# Designing a nanobody against a DinB-like protein

A surface that mixes charged and aromatic side chains poses a chemical problem: a binder must cover the rings without stranding polar groups away from water. The target here, a DinB-like domain-containing protein from unclassified Chloroflexota, offered such a surface across its helices and loops. All structures and outcomes below were computed rather than measured, and experiments might disagree.

Target sequence: MRTDDLHYDEDTAFTLADDAATIAAIVRRTPDEQLRAVKIGDWTAKEVIGHIADLAEIFAERVRRCAAEDRPALPGADQDVLHAERDNNDADPMALSKRLQAAHAEIVQLLQRTRVGDRVGVHAERGPVTAGWLGAYQSRHAHEHVTELQPHFPPR

Starting nanobody sequence: QVQLQESGGGLVQAGDSLRLSCTTSGSIRLFDDFGWFRQAPGEEREFGASIFGFYDTDYADSVKGRFTISRDNAKNTVYLQMNSLKAEDTAVYYCAAQYFGFPVKRGDYSYWGQGTQVTVSS

Backbone model:
Amino acid sequence: MRTDDLHYDEDTAFTLADDAATIAAIVRRTPDEQLRAVKIGDWTAKEVIGHIADLAEIFAERVRRCAAEDRPALPGADQDVLHAERDNNDADPMALSKRLQAAHAEIVQLLQRTRVGDRVGVHAERGPVTAGWLGAYQSRHAHEHVTELQPHFPPR
Amino acid sequence: QVQLQESGGGLVQAGDSLRLSCTTSGSIRLFDDFGWFRQAPGEEREFGASIFGFYDTDYADSVKGRFTISRDNAKNTVYLQMNSLKAEDTAVYYCAAQYFGFPVKRGDYSYWGQGTQVTVSS
């Protein structure tokens, strides 16, 4: 699937909510020490969770601005700087989970509104994108990370 | 900033296989989109293969079925497996990448490697 083929629908909305719930369950049943210690490549599991939450908030803000403004300019951000400045491995894991849940809930709520998904923002690097496309992008991003995390934290 | 480094190029015979590697200097998890591009002498750089996210691949028609792009997050590496090589595949091969959160159109990637030469003799 090419990035131009991303679209937002009820399956996308379900996936946003379900992935947030999966992260919440992992955080609730897993000691912080383990979240900080389990490595998923170069990052700890908690750093991965924090990365998902950080991007969720960026994309929720982008969708919110598209809903509220006419063709807003959507600035880029340097993810290396963001990762270094966040110190997600030191964060409260419940706070990370709540940030993710709130961000995904806001995306779902905004995109449920009639015609919000068709509203356009202008991304600094990509150019014109729709709010629906932005929601679908975050849904795919979060889902890929959650799928990578789950084998390390099976349900009991 | 993150650097991309290609390796695995060389001189081979038509019909041979080669595997190119592109290693990131930082965490590969920061990148959503990788591409392999190639440039033959006197030609413009052209798309070869891409991987969006962890699994979503696309290929130029000229290489589809012969080339396979993949990523290995544990090794911070993206691969291009090139099978059934032809003289027309002779080019400098470039790896390119884009961060999660800042998607761009194909070919507008922010990060590029220095290239690795692939030469296919008849």

Residues are numbered sequentially along each chain, without an antibody numbering scheme. Each variant was made from, and compared with, the best design so far. All mutations were in the nanobody.

## The binding loops and the flank around target Trp43

The S27V and Y99W pair was a predicted setback and was dropped. Ser27 in CDR1 had packed against target Trp43, and Tyr99 in CDR3 against target Gln79. The variant could not be placed reliably on the target, so its contacts were unknown and neither mutation could be singled out.

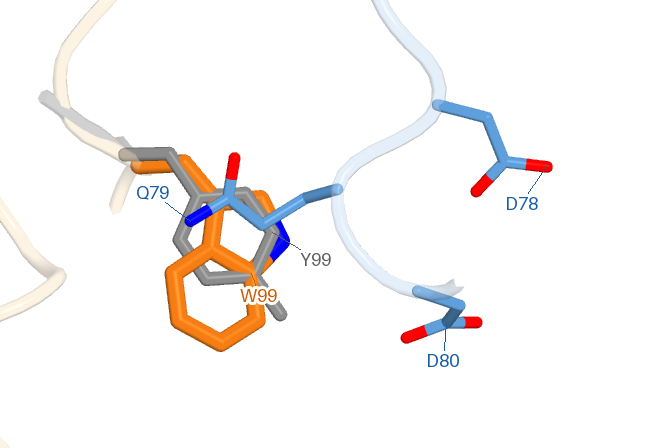
Y99W is shown with target Asp78, Gln79 and Asp80, with the old side chain in gray, the new one in orange and target residues in blue. Dashes in these pictures mark polar contacts in a single prediction; a bond that most other predictions lack is treated as absent in the text.

When R29L was modeled, the complex was stabilized, and this variant became the best design so far. Arg29 in CDR1 had formed a salt bridge with target Glu148 and a hydrogen bond to the Ile40 backbone, while resting against Ile40 and Trp43. Leucine kept only the packing, and in CDR2, Phe54 gained contact with target His145 and Tyr55 with Glu144. A compact hydrophobic group may have suited this patch better than a flexible, charged one.

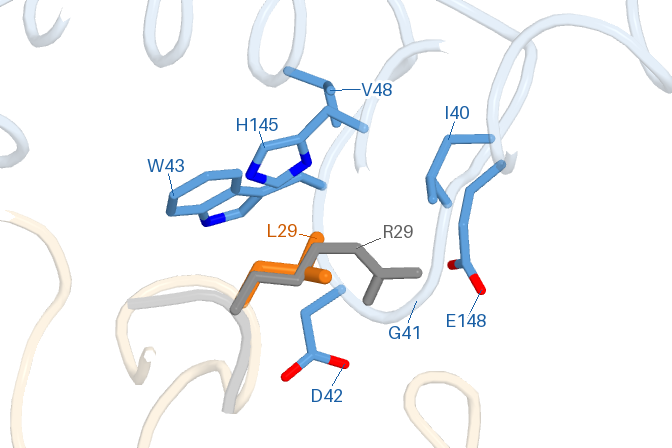
R29L is shown with target Ile40, Trp43, His145, Glu148 and nearby residues.

Variant I51E was predicted to be strongly affinity-lowering and was discarded. Ile51 in CDR2 had no consistent contact with the target, and the variant yielded no trustworthy complex. This position usually faces the nanobody's own core, where a charge could have disturbed the loop's support.

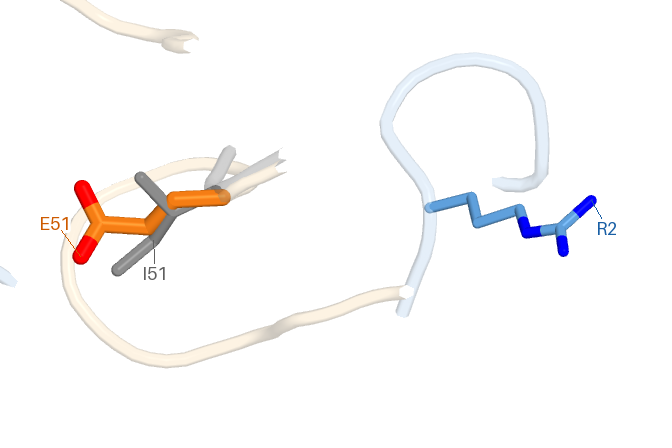
I51E is shown with target Arg2.

## CDR3 and the surface around target Tyr137

For F100A, the prediction was a large improvement, and the mutation was carried forward with R29L. Phe100 had packed against target His141 and made a backbone hydrogen bond to Gln79, whereas alanine only grazed target His51, Leu55, Tyr137 and His141. Neighboring Tyr99 traded its contacts with target Asp80 for packing on Leu82, and Asp32 stopped packing on Tyr137. Added contact did not readily explain the gain; the phenyl ring may have been too bulky for this histidine-lined spot.

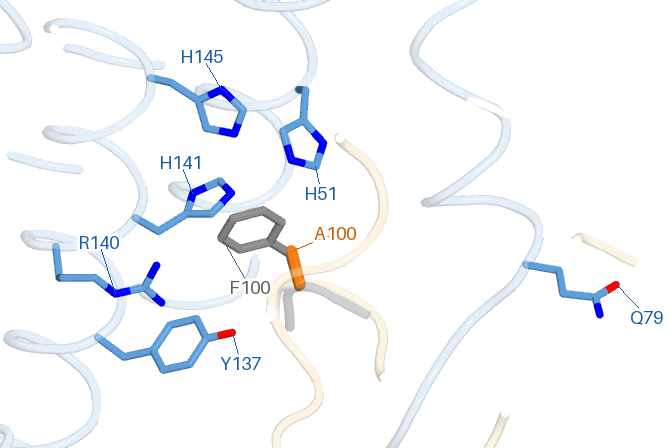
F100A is shown with target His51, Gln79, Tyr137, His141 and nearby residues.

When S110K was modeled, the complex was essentially unaffected, so serine stayed. Neither side chain at this CDR3 position engaged the target consistently, and the added charge probably remained in solvent.

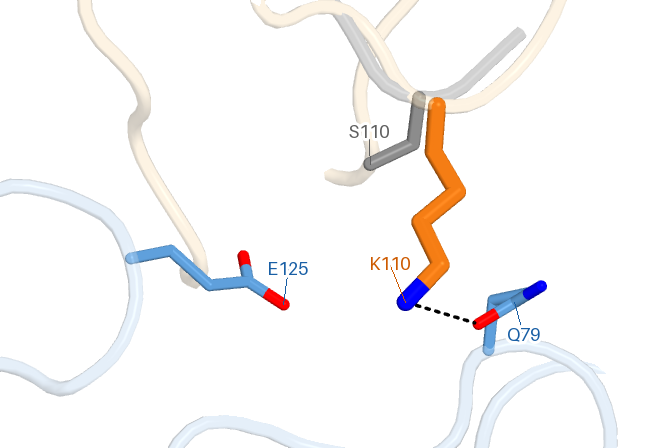
S110K is shown with target Gln79 and Glu125.

Variant V104L was predicted to be affinity-preserving and was not adopted. Both residues lay against target Glu125 and hydrogen-bonded to Arg126 through the backbone, an interaction that needs no particular side chain. Elsewhere, Phe52 gained packing on target Arg2, while Tyr99 lost it on Leu82 and Pro103 on Arg126.

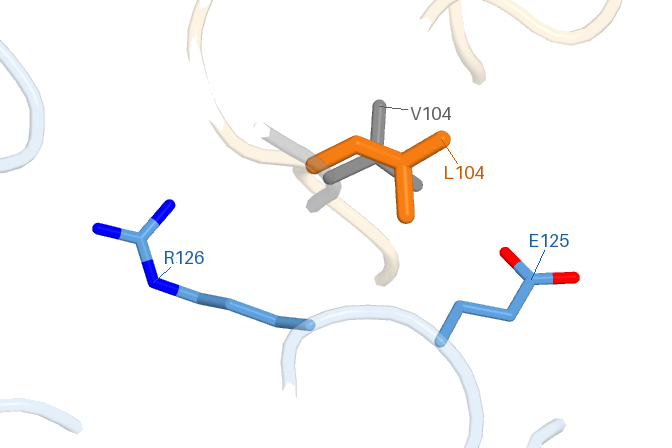
V104L is shown with target Glu125 and Arg126.

P103L amounted to a neutral change in the prediction, and proline was retained. Pro103 sat against target Arg126, Trp133 and Tyr137. Leucine kept these partners and reached Phe59 and His123, while binder Lys105 came to rest against Arg126. The extra contact may have been offset by losing proline's rigidity.

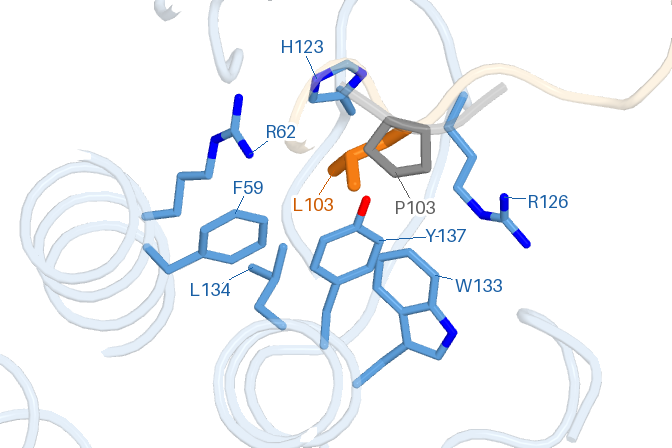
P103L is shown with target Phe59, His123, Arg126, Trp133, Tyr137 and nearby residues.

When F102S and P103L were modeled together, the complex was about as stable as before, and the pair was set aside. Phe102 had covered target Gly76 and Ala77, whereas serine only brushed His123 and Glu125. Leu103 again spread across the aromatic patch, also touched Arg62, and took over the backbone hydrogen bond to Arg126 from Val104. As P103L alone had also been neutral, the ring at 102 appeared dispensable in this setting.

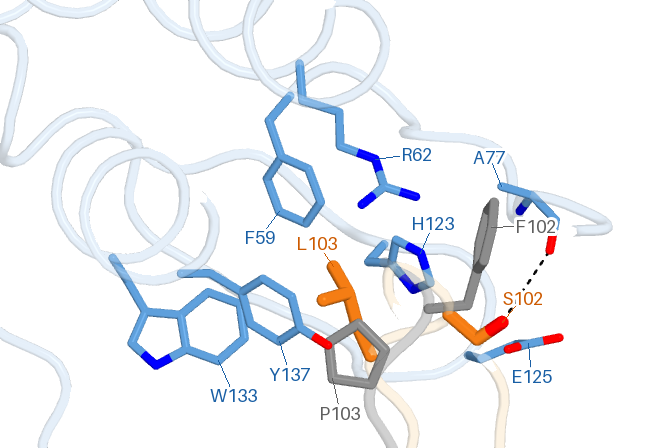
F102S and P103L are shown with target Phe59, Ala77, His123, Glu125, Trp133 and nearby residues.

## CDR2, the acidic helix and the target's N-terminus

Variant F54L was predicted to be affinity-lowering and was rejected. Phe54 had lain across target Glu144, His145 and Glu148. Leucine preserved the backbone hydrogen bond to Glu144 but lost that packing, and several salt bridges rearranged, with binder Asp56 replacing Asp32 at target Arg140. A flat ring seemed to cover this helix better than a branched chain.

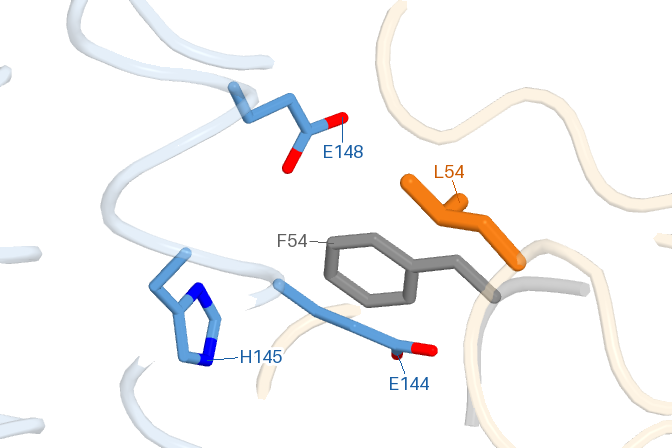
F54L is shown with target Glu144, His145 and Glu148.

Y55L was a large predicted setback, so tyrosine remained. Tyr55 had packed against target Glu144, which leucine scarcely reached. Tyrosine's broad ring and polar tip may have suited this charged surface, although the single weakened contact hardly accounted for so large an effect.

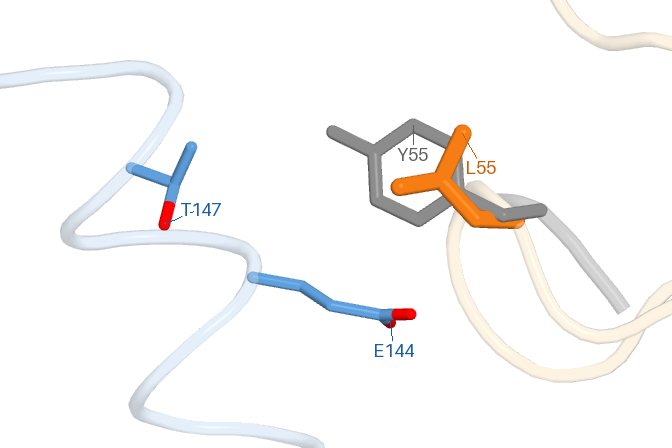
Y55L is shown with target Glu144 and Thr147.

When D58T and Y109N were modeled together, the complex was strongly destabilized, and both were dropped. Asp58 had formed a salt bridge with target Arg2, which the uncharged threonine only skimmed. Position 109 in CDR3 had no regular target contact with either residue. Among other shifts, Leu29 left target His145 and Asp32 lost its salt bridge to Arg140. The missing charge pair at 58 was a plausible cause, but Tyr109 might also have supported CDR3, and the two effects were not separated.

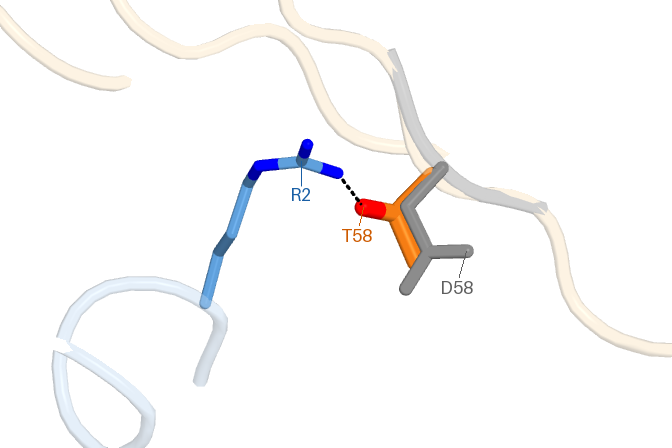
D58T is shown with target Arg2, with the old binder laid onto the new pose.

Variant F54D was predicted to be strongly affinity-lowering and was not kept. Like leucine, aspartate held the backbone hydrogen bond but gave up the ring's packing. It also brought a negative charge close to target Glu144 and Glu148, and that repulsion probably made it the more damaging replacement.

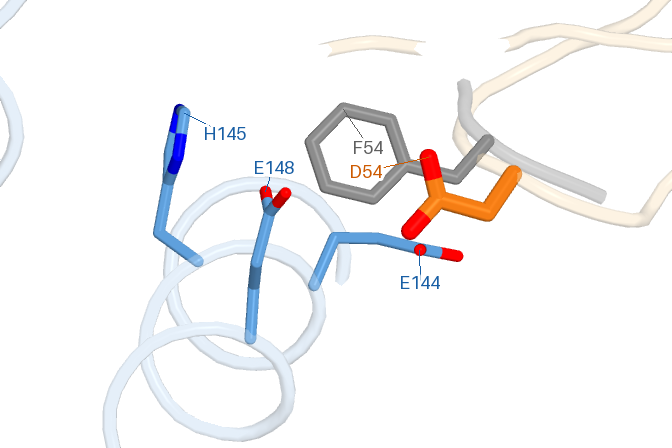
F54D is shown with target Glu144, His145 and Glu148.

## Contacts across the three loops

For L30H, the prediction was a setback, and leucine stayed. Leu30 in CDR1 had packed against target Trp43. Histidine did so too, and it also touched target His83 and hydrogen-bonded to its backbone, but Leu29 lost His145 and Asp32 again lost Arg140. The new bond may not have repaid the cost of partly burying a polar ring and shifting the loop.

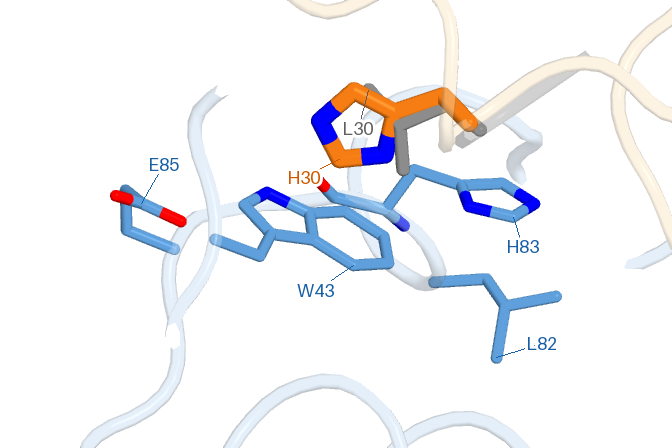
L30H is shown with target Trp43, Leu82, His83 and Glu85.

When F52E and F102S were modeled together, the complex was stabilized, making this variant the best design so far. Phe52 in CDR2 had packed against target Thr3, Leu6, Tyr137 and Arg140; glutamate instead formed a salt bridge with Arg2 and a hydrogen bond to the Thr3 backbone. In CDR3, Ser102 replaced packing on target Gly76 and Ala77 with hydrogen bonds to the Ala77 backbone and Glu125. Leu30 also gained contact with target Gln79, while Asp32 lost its salt bridge to Arg140. Both new side chains found polar partners, but neither mutation was tested alone, so the credit belonged to the pair.

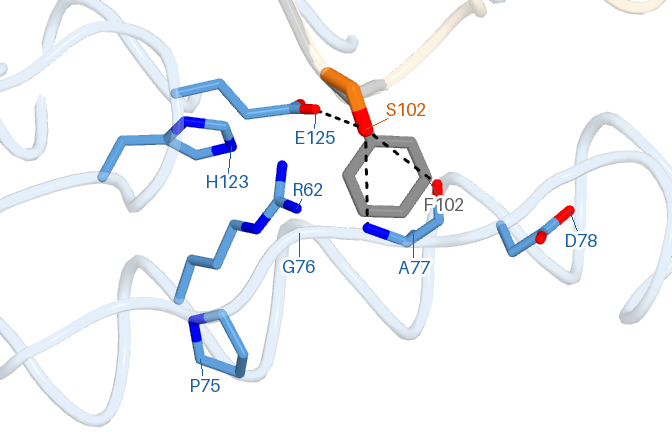
F102S is shown with target Gly76, Ala77, His123, Glu125 and nearby residues.

The variant combining E52F and F54L was predicted to be affinity-lowering and was discarded. The restored Phe52 packed against target Thr3, Tyr137, Arg140 and His141, but the glutamate's salt bridge to Arg2 was gone, as was that of Asp58. Leu54 kept its backbone hydrogen bond and packed only on Glu148. Because F54L had already been unfavorable alone, this result did not establish the value of Glu52.

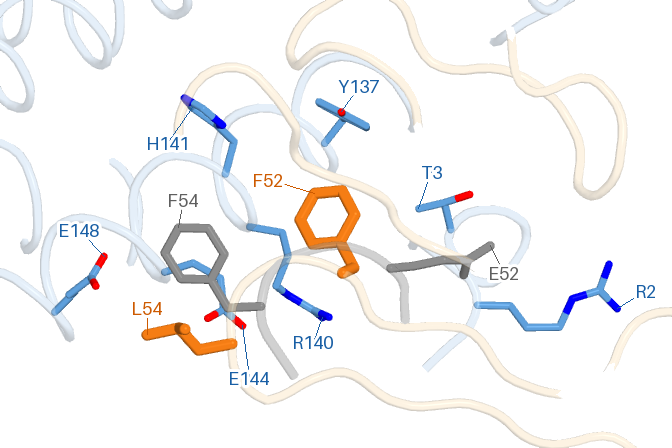
E52F and F54L are shown with target Arg2, Thr3, Tyr137, Glu144, Glu148 and nearby residues.

D32Y together with G101K was a large predicted setback, and neither was retained. Asp32 in CDR1 had hydrogen-bonded to target Tyr137, and the Gly101 backbone in CDR3 to both Arg62 and Tyr137. No dependable pose emerged for the variant. Either larger side chain could have crowded this network, and lysine might also have been repelled by Arg62.

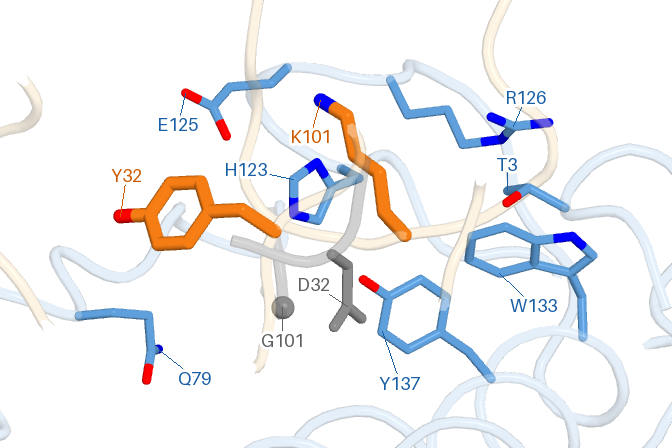
D32Y and G101K are shown with target Gln79, Glu125, Trp133, Tyr137 and nearby residues, with the variant laid onto the earlier design's pose.

## The resulting interface

The best design overall carried R29L, F52E, F100A and F102S. It was predicted to bind far better than the starting nanobody, with a confidently modeled interface.

Final nanobody sequence: QVQLQESGGGLVQAGDSLRLSCTTSGSILLFDDFGWFRQAPGEEREFGASIEGFYDTDYADSVKGRFTISRDNAKNTVYLQMNSLKAEDTAVYYCAAQYAGSPVKRGDYSYWGQGTQVTVSS

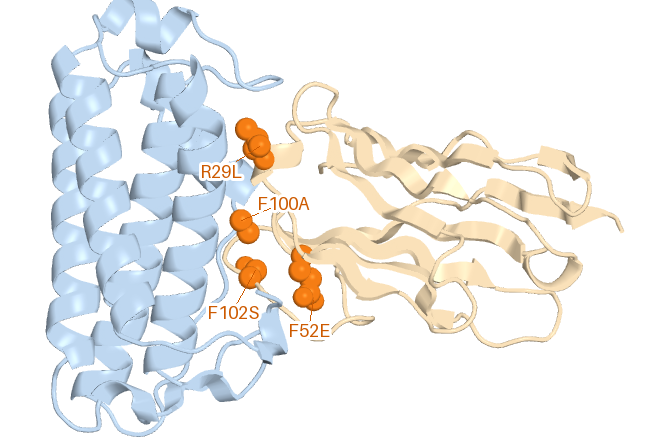
The whole final complex is shown with the target in pale blue, the binder in pale orange and the side chains that differ from the start as orange spheres.

In CDR1, the predictions favored leucines at 29 and 30 against target Trp43, over arginine and histidine respectively. In CDR2, they favored aromatic rings at 54 and 55 along the helix bearing Glu144, His145 and Glu148. Acidic residues at 52 and 58 paired with target Arg2, although the evidence for each came only from double mutations.

In CDR3, the predictions favored a small residue at 100 and, together with Glu52, a hydrogen-bonding serine at 102. Proline or leucine served equally at 103 against target Trp133 and Tyr137, as did valine or leucine at 104. Asp32 and Gly101 supplied hydrogen bonds to Tyr137 in the favored design. The changes to avoid, according to the models, were a charge at 51, an acid at 54, leucine in place of either ring at 54 or 55, and the paired changes tried at 27 and 99, 58 and 109, and 32 and 101.